Nanobody mutations against a bacterial cupin type-2 domain-containing protein

Target sequence: MHVINCADIEGVLIPKPYERLVKVIMAPDTQEDVEDISITMGIIAPHSRNDLHTHEDGVEVLYIATGYGKAVVGDTVYDLKANHLIIAPKGMPHQQINESAETMRMLAIWTPAVSGEEVIERARKAAQVK

Starting nanobody, numbered sequentially along its chain: QVQLQESGGGLVQAGGSLRLSCVASGRIFDDDLMVWFRQAPGKERKFVAAINDGQTVYAESVKGRFTISRDNAKNTVHLQMNSLKPEDTAVYYCHSLDIPDKDKYWGKGTQVTVSS

The predicted pose of the binder on its target:
């Protein structure tokens, strides 16, 4: 499949207190003929957030489609809103906080690629933490 | 106004251990992100470890060797550093982020030197 409706992709729900949905849109183990990048979608519930994290082996670039709030990137907090792009180089800690009453929808691009199975496993582990 | 003071640095042989402490004077906000950074001579400051709301995250180079912890009663954050290597030699900085207000605070740093 070379045209993907992201709405049709099932995700892993991470429940309250920091409710969010994680979708694997495209990864080497889910998309034939693409090995260099992965694409995921994060959907953070109103007034929720994800966890601070880092990627040692690659860069994550996140485009914010909806919502507003804050981003932690490295040692700095930034205001975050729709049409913003977050650039998280190797080893740069980052986190998004949705302060809005709508979902914060984010498209994340990863290079080098990460496997879709690994992303799903991380999301399922996050869903089990109280 | 928050001031951060690091302690516990020093000279140690490779394979040894050190425990760093960062004491906040004033108050620590409940949702402050507490972070350790380090800076080797001539290098940029790099992330080491962070703790927020009980969640911890580590740079890959220190996973399994370093442990960050927080003592809310004493307004203190610790970094237990085990199996130290010469490449861990750096000034270690305590850093606090107040996310809602976008305020950040830095300590003055504590030197860690690991001899081979």
């Amino acid at each position: 499949m070379h045209v993907i409706n992201c709405a049709d992709i099932e995700g892993v729900l991470i429940p309250k207190p920091y409710e969010r949905l994680v979708k694997v849109i495209m990864a080497p183990d889910t998309q034939e003929d693409v090995e260099d990048i992965s694409i995921t979608m994060g959907i953070i519930a109103p007034h929720s957030r994800n966890d601070l994290h880092t990627h040692e082996d690659g860069v994550e670039v996140l485009y914010i489609a909806t919502g507003y709030g804050k981003a932690v990137v490295g040692d700095t907090v930034y205001d975050l809103k729709a049409n913003h792009l977050i650039i998280a180089p190797k080893g740069m800690p980052h986190q998004q906080i949705n302060e809005s009453a709508e979902t914060m929808r984010m498209l994340a691009i990863w290079t080098p690629a990460v496997s879709g199975e690994e992303v799903i496993e991380r999301a399922r582990k996050a869903a089990q933490v109280k | 106004q928050v001031q951060l003071q690091e302690s516990g640095g020093g000279l140690v042989q490779a394979g040894g251990s050190l425990r760093l402490s960062c004491v906040a004077s004033g108050r620590i906000f409940d949702d402050d992100l507490m972070v350790w950074f380090r800076q080797a001579p001539g290098k940029e400051r790099k992330f080491v470890a962070a703790i927020n709301d009980g969640q911890t995250v580590y740079a890959e180079s220190v996973k399994g060797r370093f442990t960050i912890s927080r003592d809310n009663a004493k307004n203190t954050v610790h970094l237990q550093m085990n199996s130290l290597k010469p490449e861990d030699t750096a000034v270690y900085y305590c850093h606090s982020l107040d996310i809602p207000d976008k305020d950040k605070y830095w300590g003055k740093g504590t030197q860690v030197t690991v001899s081979s």

All structures here are computed, and every statement about binding is a prediction drawn from a modeled interface, not a measurement.

1. Q: How does N52G+V57T+Y58R in CDR2 compare with the starting nanobody, the first template? A: It ranks far worse and yields no reliable pose, so the template stays. Binder Val57 rests against target Leu52, while Asn52 only grazes target Arg49 and Gln95, and Tyr58 grazes target Thr54. A polar threonine may suit the leucine less well, but the three mutations cannot be judged separately.

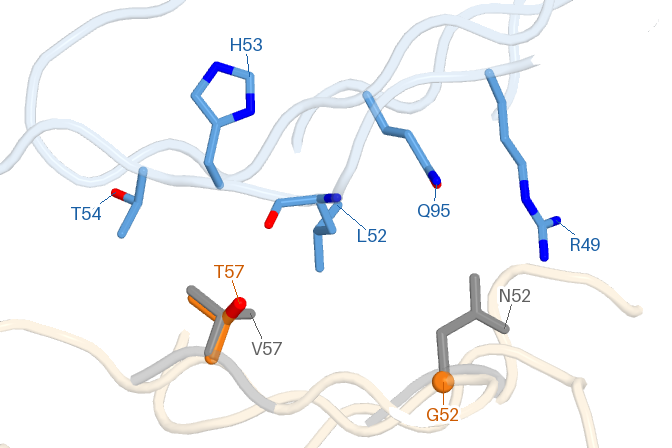
V57T and N52G overlaid on the template's pose near target Arg49, Leu52 and Gln95, with old side chains gray, new ones orange and target residues blue. Dashes in these pictures mark polar contacts in a single prediction; the text follows the consensus of the predictions, so the two can differ.

2. Q: What does A50S+Q55R do in CDR2? A: Predicted affinity falls sharply, and the complex cannot be modeled with confidence. In the template, binder Ala50 just reaches target Leu52 and Gln55 just reaches target Asp51. Arginine might be expected to pair with that aspartate, and these faint contacts do not explain the loss.

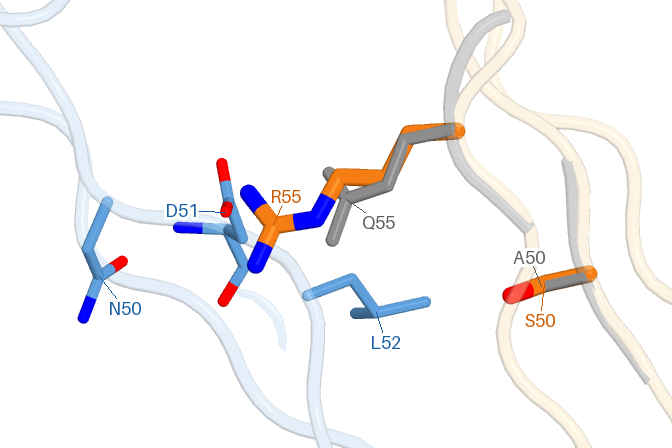
Q55R and A50S overlaid on the template's pose beside target Asn50, Asp51 and Leu52.

3. Q: How does A50S+P100N, in CDR2 and CDR3, fare? A: It ranks far worse. Binder Ser50 brushes target Leu52 as alanine does, and Asn100 adds a light touch on target Glu99 to proline's on Lys70. Elsewhere, binder Phe37 loses its packing against target Asp75, His95 its hydrogen bond to that residue's backbone, and Lys102 its packing against target Asp79. Removing proline may loosen CDR3, though A50S could also contribute.

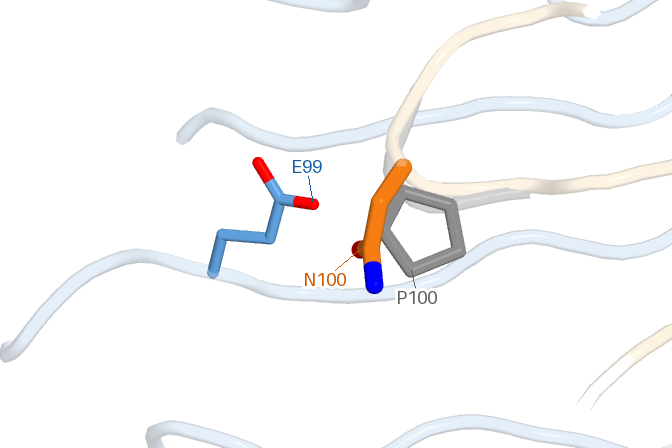
P100N with target Glu99.

4. Q: What follows from L33K+Q55R+P100G, one mutation in each CDR? A: The set is computed to be strongly unfavorable, with no dependable pose. Binder Leu33 lies against target Leu52 and Val72, a nonpolar patch likely to be a poor home for lysine's charge. Gln55 and Pro100 only skim target Asp51 and Lys70, though glycine could make CDR3 floppier.

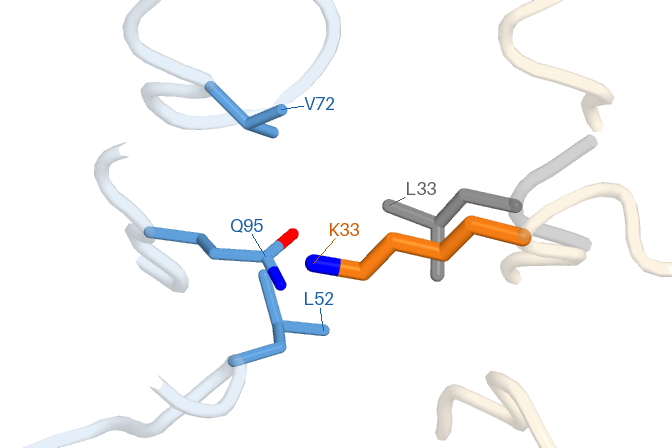
L33K overlaid on the template's pose near target Leu52, Val72 and Gln95.

5. Q: What is the effect of D32N+D98H, in CDR1 and CDR3? A: Predicted affinity rises, and this candidate becomes the template. Neither position holds a steady target contact before or after, although binder Gln55 gains a hydrogen bond to target Asp51. Shedding two negative charges may help against a surface bearing Asp51, Asp75 and Asp79, but direct contacts do not account for the gain.

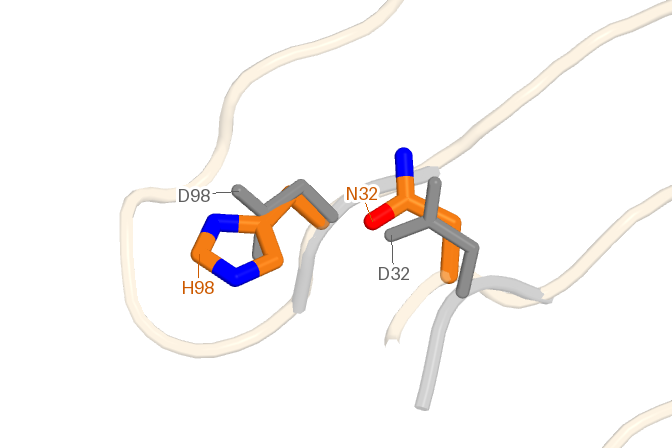
D32N and D98H, with no target residue close enough to be drawn.

6. Q: How does N52D+K104R, in CDR2 and CDR3, compare with this template? A: It ranks far worse, and its placement on the target is uncertain. Binder Asn52 has no lasting contact in the template, whereas Lys104 forms a salt bridge with target Asp75 and a hydrogen bond to Thr76. Arginine keeps that charge but changes its shape, and aspartate adds a negative charge near target Asp51. Either could be costly.

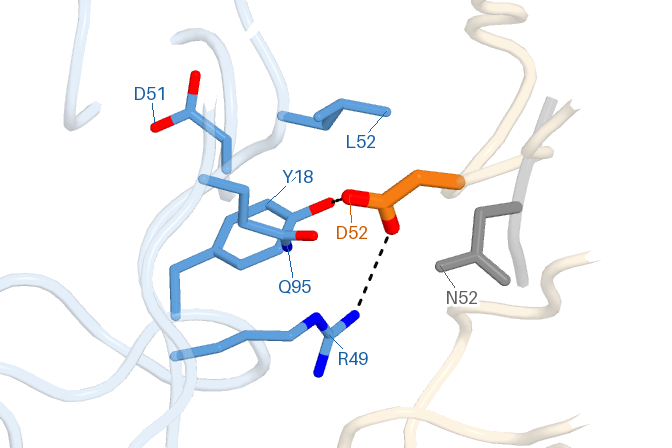
N52D among target Tyr18, Arg49, Asp51, Leu52 and Gln95.

7. Q: What happens with Q55N+I99T, in CDR2 and CDR3? A: Predicted affinity drops steeply, and no trustworthy pose emerges. Binder Gln55 hydrogen-bonds to target Arg49 and Asp51, which the shorter asparagine may not reach. Ile99 nestles among target Lys70, Val72, Val77 and Ile97, a largely nonpolar surface that a smaller, polar threonine probably covers poorly.

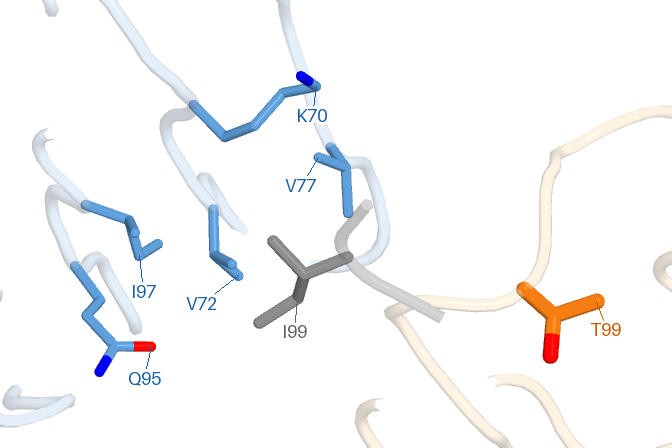
I99T overlaid on the template's pose near target Lys70, Val72, Val77 and Ile97.

8. Q: Where does L33D+D53E+L97I, spanning all three CDRs, rank? A: It ranks far below the template and lacks a reliable pose. Binder Leu33 covers target Leu52 and Val72, Asp53 hydrogen-bonds to target Tyr18 and forms a salt bridge with Arg49, and Leu97 lies against target Asp75 and Val77. Placing a charge on the nonpolar patch at binder position 33 is the most drastic change and a plausible, unconfirmed cause.

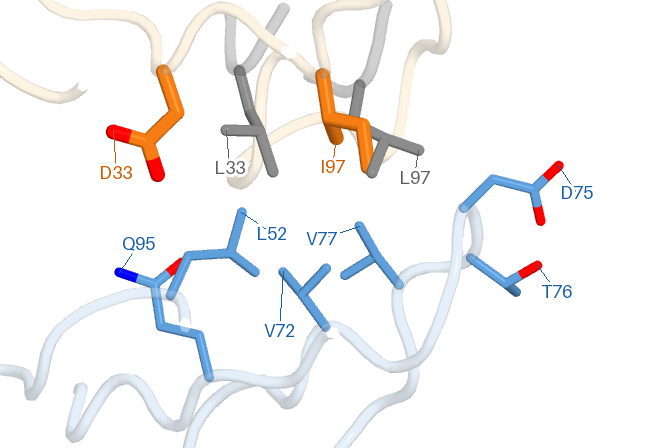
L97I and L33D near target Leu52, Val72, Asp75 and Val77.

9. Q: How does CDR2 respond to N52S+Q55H+Y58N? A: The combination is computed to be highly unfavorable. Binder Ser52 gains a faint contact with target Arg49, and Asn58 grazes target Thr54 as tyrosine does. His55 hydrogen-bonds to target Asp51 and presses against it, but lacks glutamine's bond to Arg49. Binder Lys104 replaces His95 in bonding to the backbone of target Asp75. These modest exchanges do not explain so large a drop.

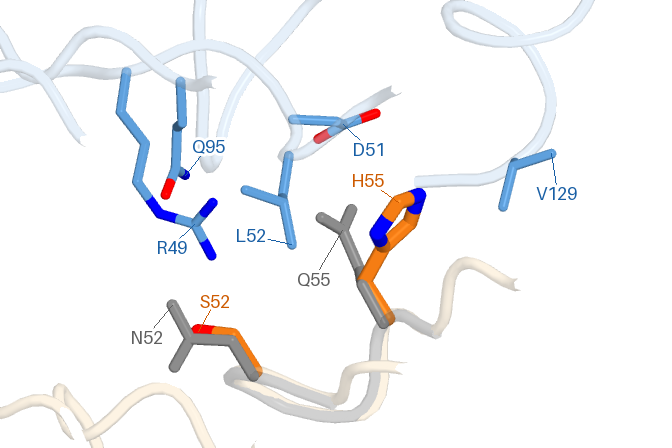
Q55H and N52S beside target Arg49, Asp51 and Leu52.

10. Q: What comes of L33H+H95S+L97A, in CDR1 and CDR3? A: It ranks far worse, and the pose shifts. Binder His33 keeps leucine's contacts, reaches target Asp75 and hydrogen-bonds to the backbone of Gly74. Ser95 bonds to target Asp75 itself instead of its backbone, while Ala97 only skims target Asp75 and Val77, which leucine covers. Binder Val35 gains packing against target Asp75, and Asn52 and Gln55 bond to target Gln95 and the Leu52 backbone, respectively. However, binder Asp53 loses target Tyr18 and Arg49, and Gln55 loses its bond to Asp51. The new contacts apparently cannot repay these losses.

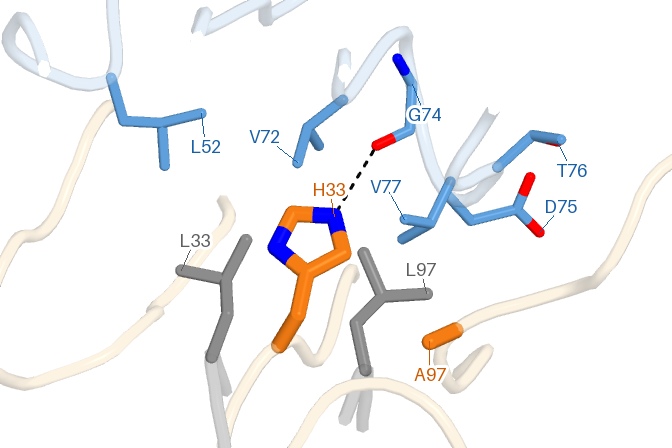
L33H and L97A near target Leu52, Val72, Gly74, Asp75 and Val77.

11. Q: What does L33T+N52T, in CDR1 and CDR2, do to predicted affinity? A: It falls a long way, with no credible pose. Binder Asn52 has no steady contact to lose, but Leu33 sits against target Leu52 and Val72. Threonine's hydroxyl may be a poor match for those nonpolar residues, though N52T could share the blame.

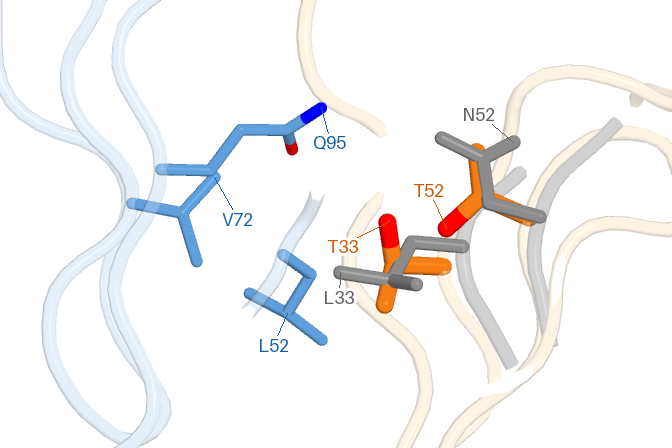
L33T and N52T with target Leu52, Val72 and Gln95.

12. Q: How does A50P+D53E+L97P, in CDR2 and CDR3, fare? A: It ranks far worse, and the model cannot place it reliably. Binder Ala50 brushes target Leu52, Asp53 engages target Tyr18 and Arg49, and Leu97 covers target Asp75 and Val77. Proline restricts the backbone and removes its hydrogen-bond donor, so either new proline might distort the binding surface.

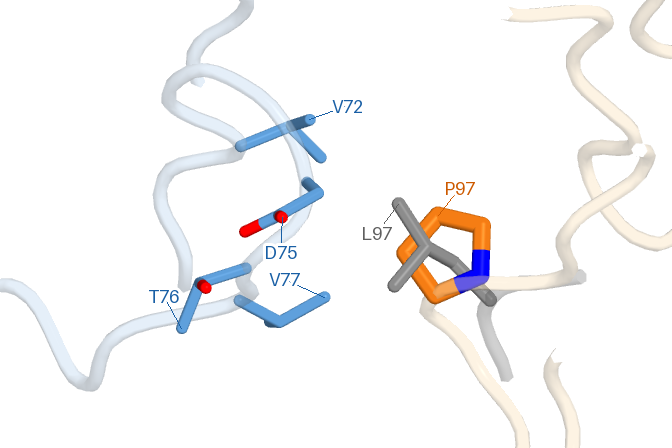
L97P overlaid on the template's pose near target Val72, Asp75, Thr76 and Val77.

13. Q: What is the result of L33I+N52P+D53E, in CDR1 and CDR2? A: It ranks better and becomes the template. Binder Pro52 settles against target Leu52, where asparagine has no steady contact, and Leu97 extends its packing to target Thr76. Ile33 stays nonpolar but touches target Leu52, Val72 and Gln95 only lightly. Glu53 merely grazes target Arg49, giving up the salt bridge and the bond to Tyr18, and binder Gln55 loses its bonds to target Arg49 and Asp51. Nonpolar contact and a stiffer CDR2 may outweigh those polar links, but no mutation can be credited alone. D53E also appears in candidates 8 and 12, so its companions evidently matter.

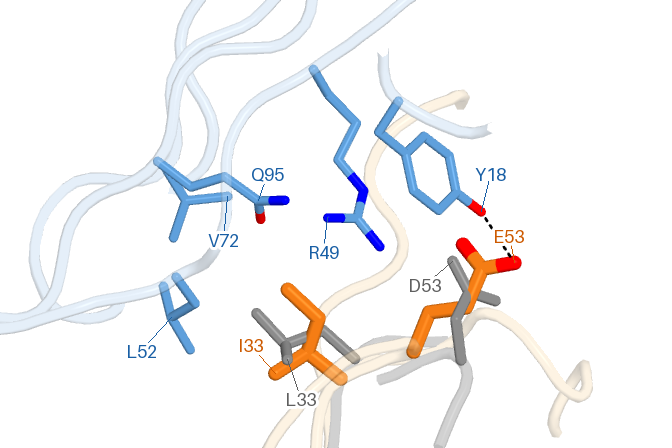
L33I and D53E with target Tyr18, Arg49, Leu52, Val72 and Gln95.

14. Q: How does A59D+L97E, in CDR2 and CDR3, compare with this template? A: It is computed to be very unfavorable, and its pose is unresolved. Binder Ala59 lies at the edge of target Glu56, and Leu97 spans target Asp75, Thr76 and Val77. Each mutation puts a negative charge beside an acidic target residue, so repulsion is a reasonable guess.

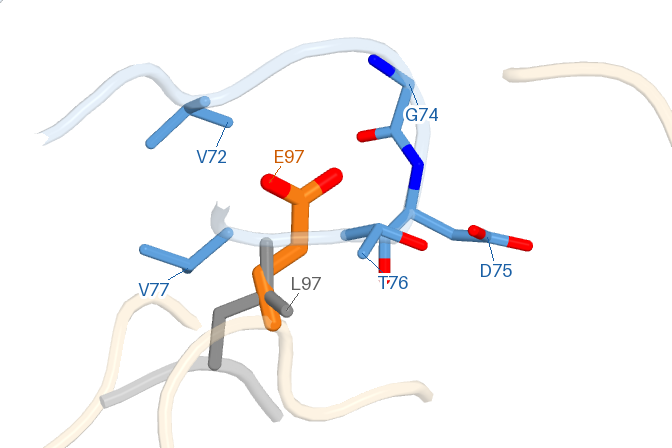
L97E overlaid on the template's pose beside target Asp75, Thr76 and Val77.

15. Q: What about Q55F+L97Q, in CDR2 and CDR3? A: Predicted affinity falls markedly. Binder Gln55 now leans on target Val129, whereas Phe55 lies against Asp51, an awkward partner for a nonpolar ring. Gln97 keeps contact with target Asp75 and Val77 and hydrogen-bonds to the Gly74 backbone, but no longer covers Thr76. That bond may be a poor trade for leucine's nonpolar surface.

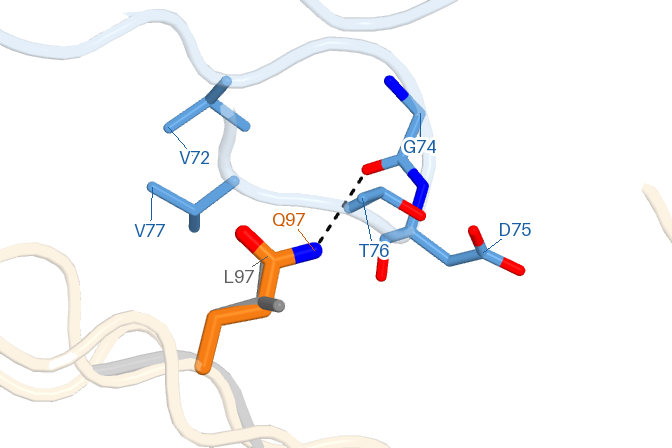
L97Q with target Val72, Gly74, Asp75, Thr76 and Val77.

16. Q: Where does Y58E+P100L+K104R, in CDR2 and CDR3, rank? A: It ranks far worse. Binder Arg104 keeps lysine's links to target Asp75 and Thr76, adding a bond to the Asp75 backbone and packing against Thr76. Glu58 loses tyrosine's slight contact with target Thr54, and Leu100 brushes target Glu99 as well as Lys70. Meanwhile, binder Ile99 comes away from target Val77. As in candidate 3, replacing Pro100 may unsettle neighboring CDR3 contacts.

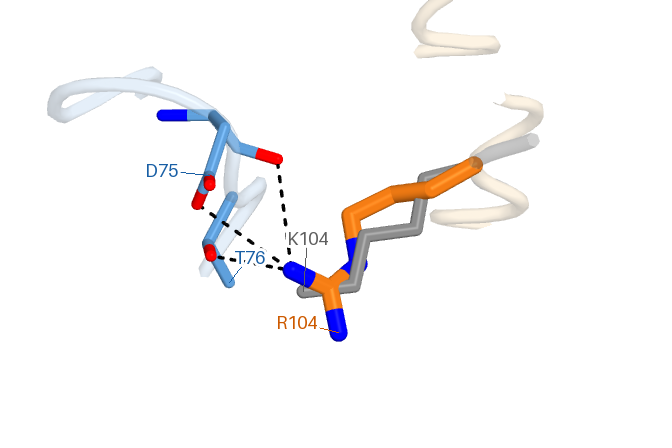
K104R with target Asp75 and Thr76.

17. Q: What does Y58N+L97R do, in CDR2 and CDR3? A: It ranks far below the template, with no dependable pose. Binder Tyr58 only skims target Thr54, while Leu97 fits against target Asp75, Thr76 and Val77. Arginine could in principle pair with the aspartate, yet both charges at position 97 appear in poorly ranked candidates. This suggests that leucine's shape and nonpolar character matter, although Y58N may contribute.

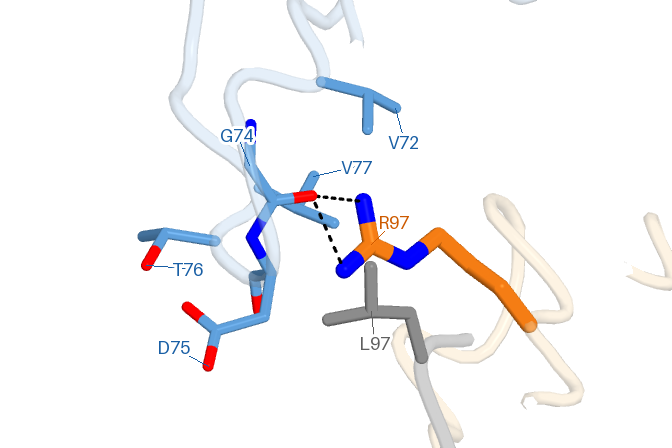
L97R near target Val72, Gly74, Asp75, Thr76 and Val77.

18. Q: How does I33D+P52L+K102R, one mutation in each CDR, fare? A: Predicted affinity drops sharply, and no convincing pose is found. Binder Ile33 lightly touches target Leu52, Val72 and Gln95, and Pro52 rests on target Leu52. Lys102 runs along target Lys70, Val77, Tyr78 and Asp79, forming a salt bridge with the aspartate. A charge at position 33, lost rigidity at 52 or a bulkier tip at 102 could each disturb the fit.

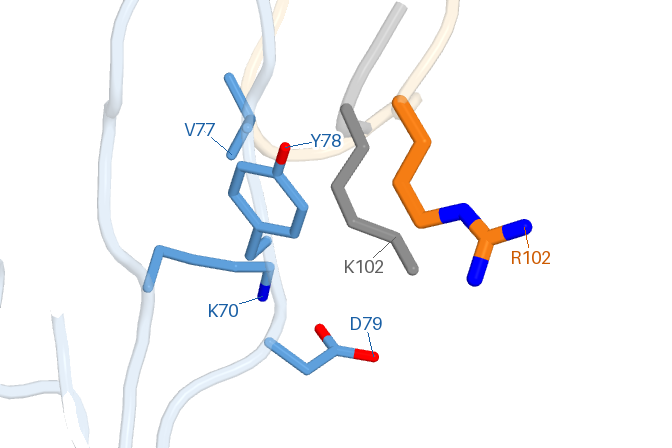
K102R overlaid on the template's pose near target Lys70, Val77, Tyr78 and Asp79.

The best design overall is candidate 13, carrying D32N+L33I+N52P+D53E+D98H. It ranks far better than the starting nanobody, and its interface is predicted with confidence.

Final sequence: QVQLQESGGGLVQAGGSLRLSCVASGRIFDDNIMVWFRQAPGKERKFVAAIPEGQTVYAESVKGRFTISRDNAKNTVHLQMNSLKPEDTAVYYCHSLHIPDKDKYWGKGTQVTVSS

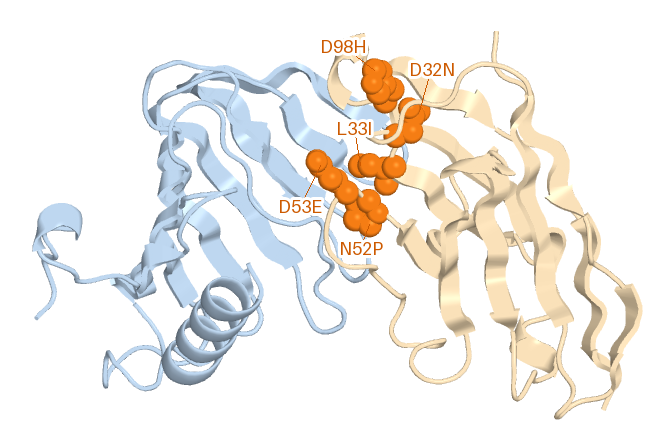
The whole final complex, with the target pale blue, the binder pale orange and side chains that differ from the start as orange spheres.

The predictions favor a binder that covers the target's Lys70 to Asp79 stretch with CDR3. Nonpolar binder Leu97 and Ile99 share target Val77, with Ile99 also reaching Val72 and Ile97. Binder Lys102 and Lys104 supply positive partners for target Asp79 and Asp75, while His95 hydrogen-bonds to the Asp75 backbone and framework residues Phe37 and Trp106 flank that aspartate.

Around target Leu52, the models prefer compact nonpolar side chains, namely binder Pro52 and Val57, with Ile33 nearby. Binder Phe47 covers target Thr54 and Pro93, Glu60 makes a backbone hydrogen bond with target Glu56, and Gln55 rests on target Val129. The polar links to target Tyr18, Arg49 and Asp51 appear dispensable.

Because every candidate combines mutations, these preferences are inferences. The predictions favor removing the negative charges at binder positions 32 and 98 together. They argue against polar or charged side chains at 33 and 99, against replacing Leu97 or Pro100, and against trading nonpolar packing for extra hydrogen bonds.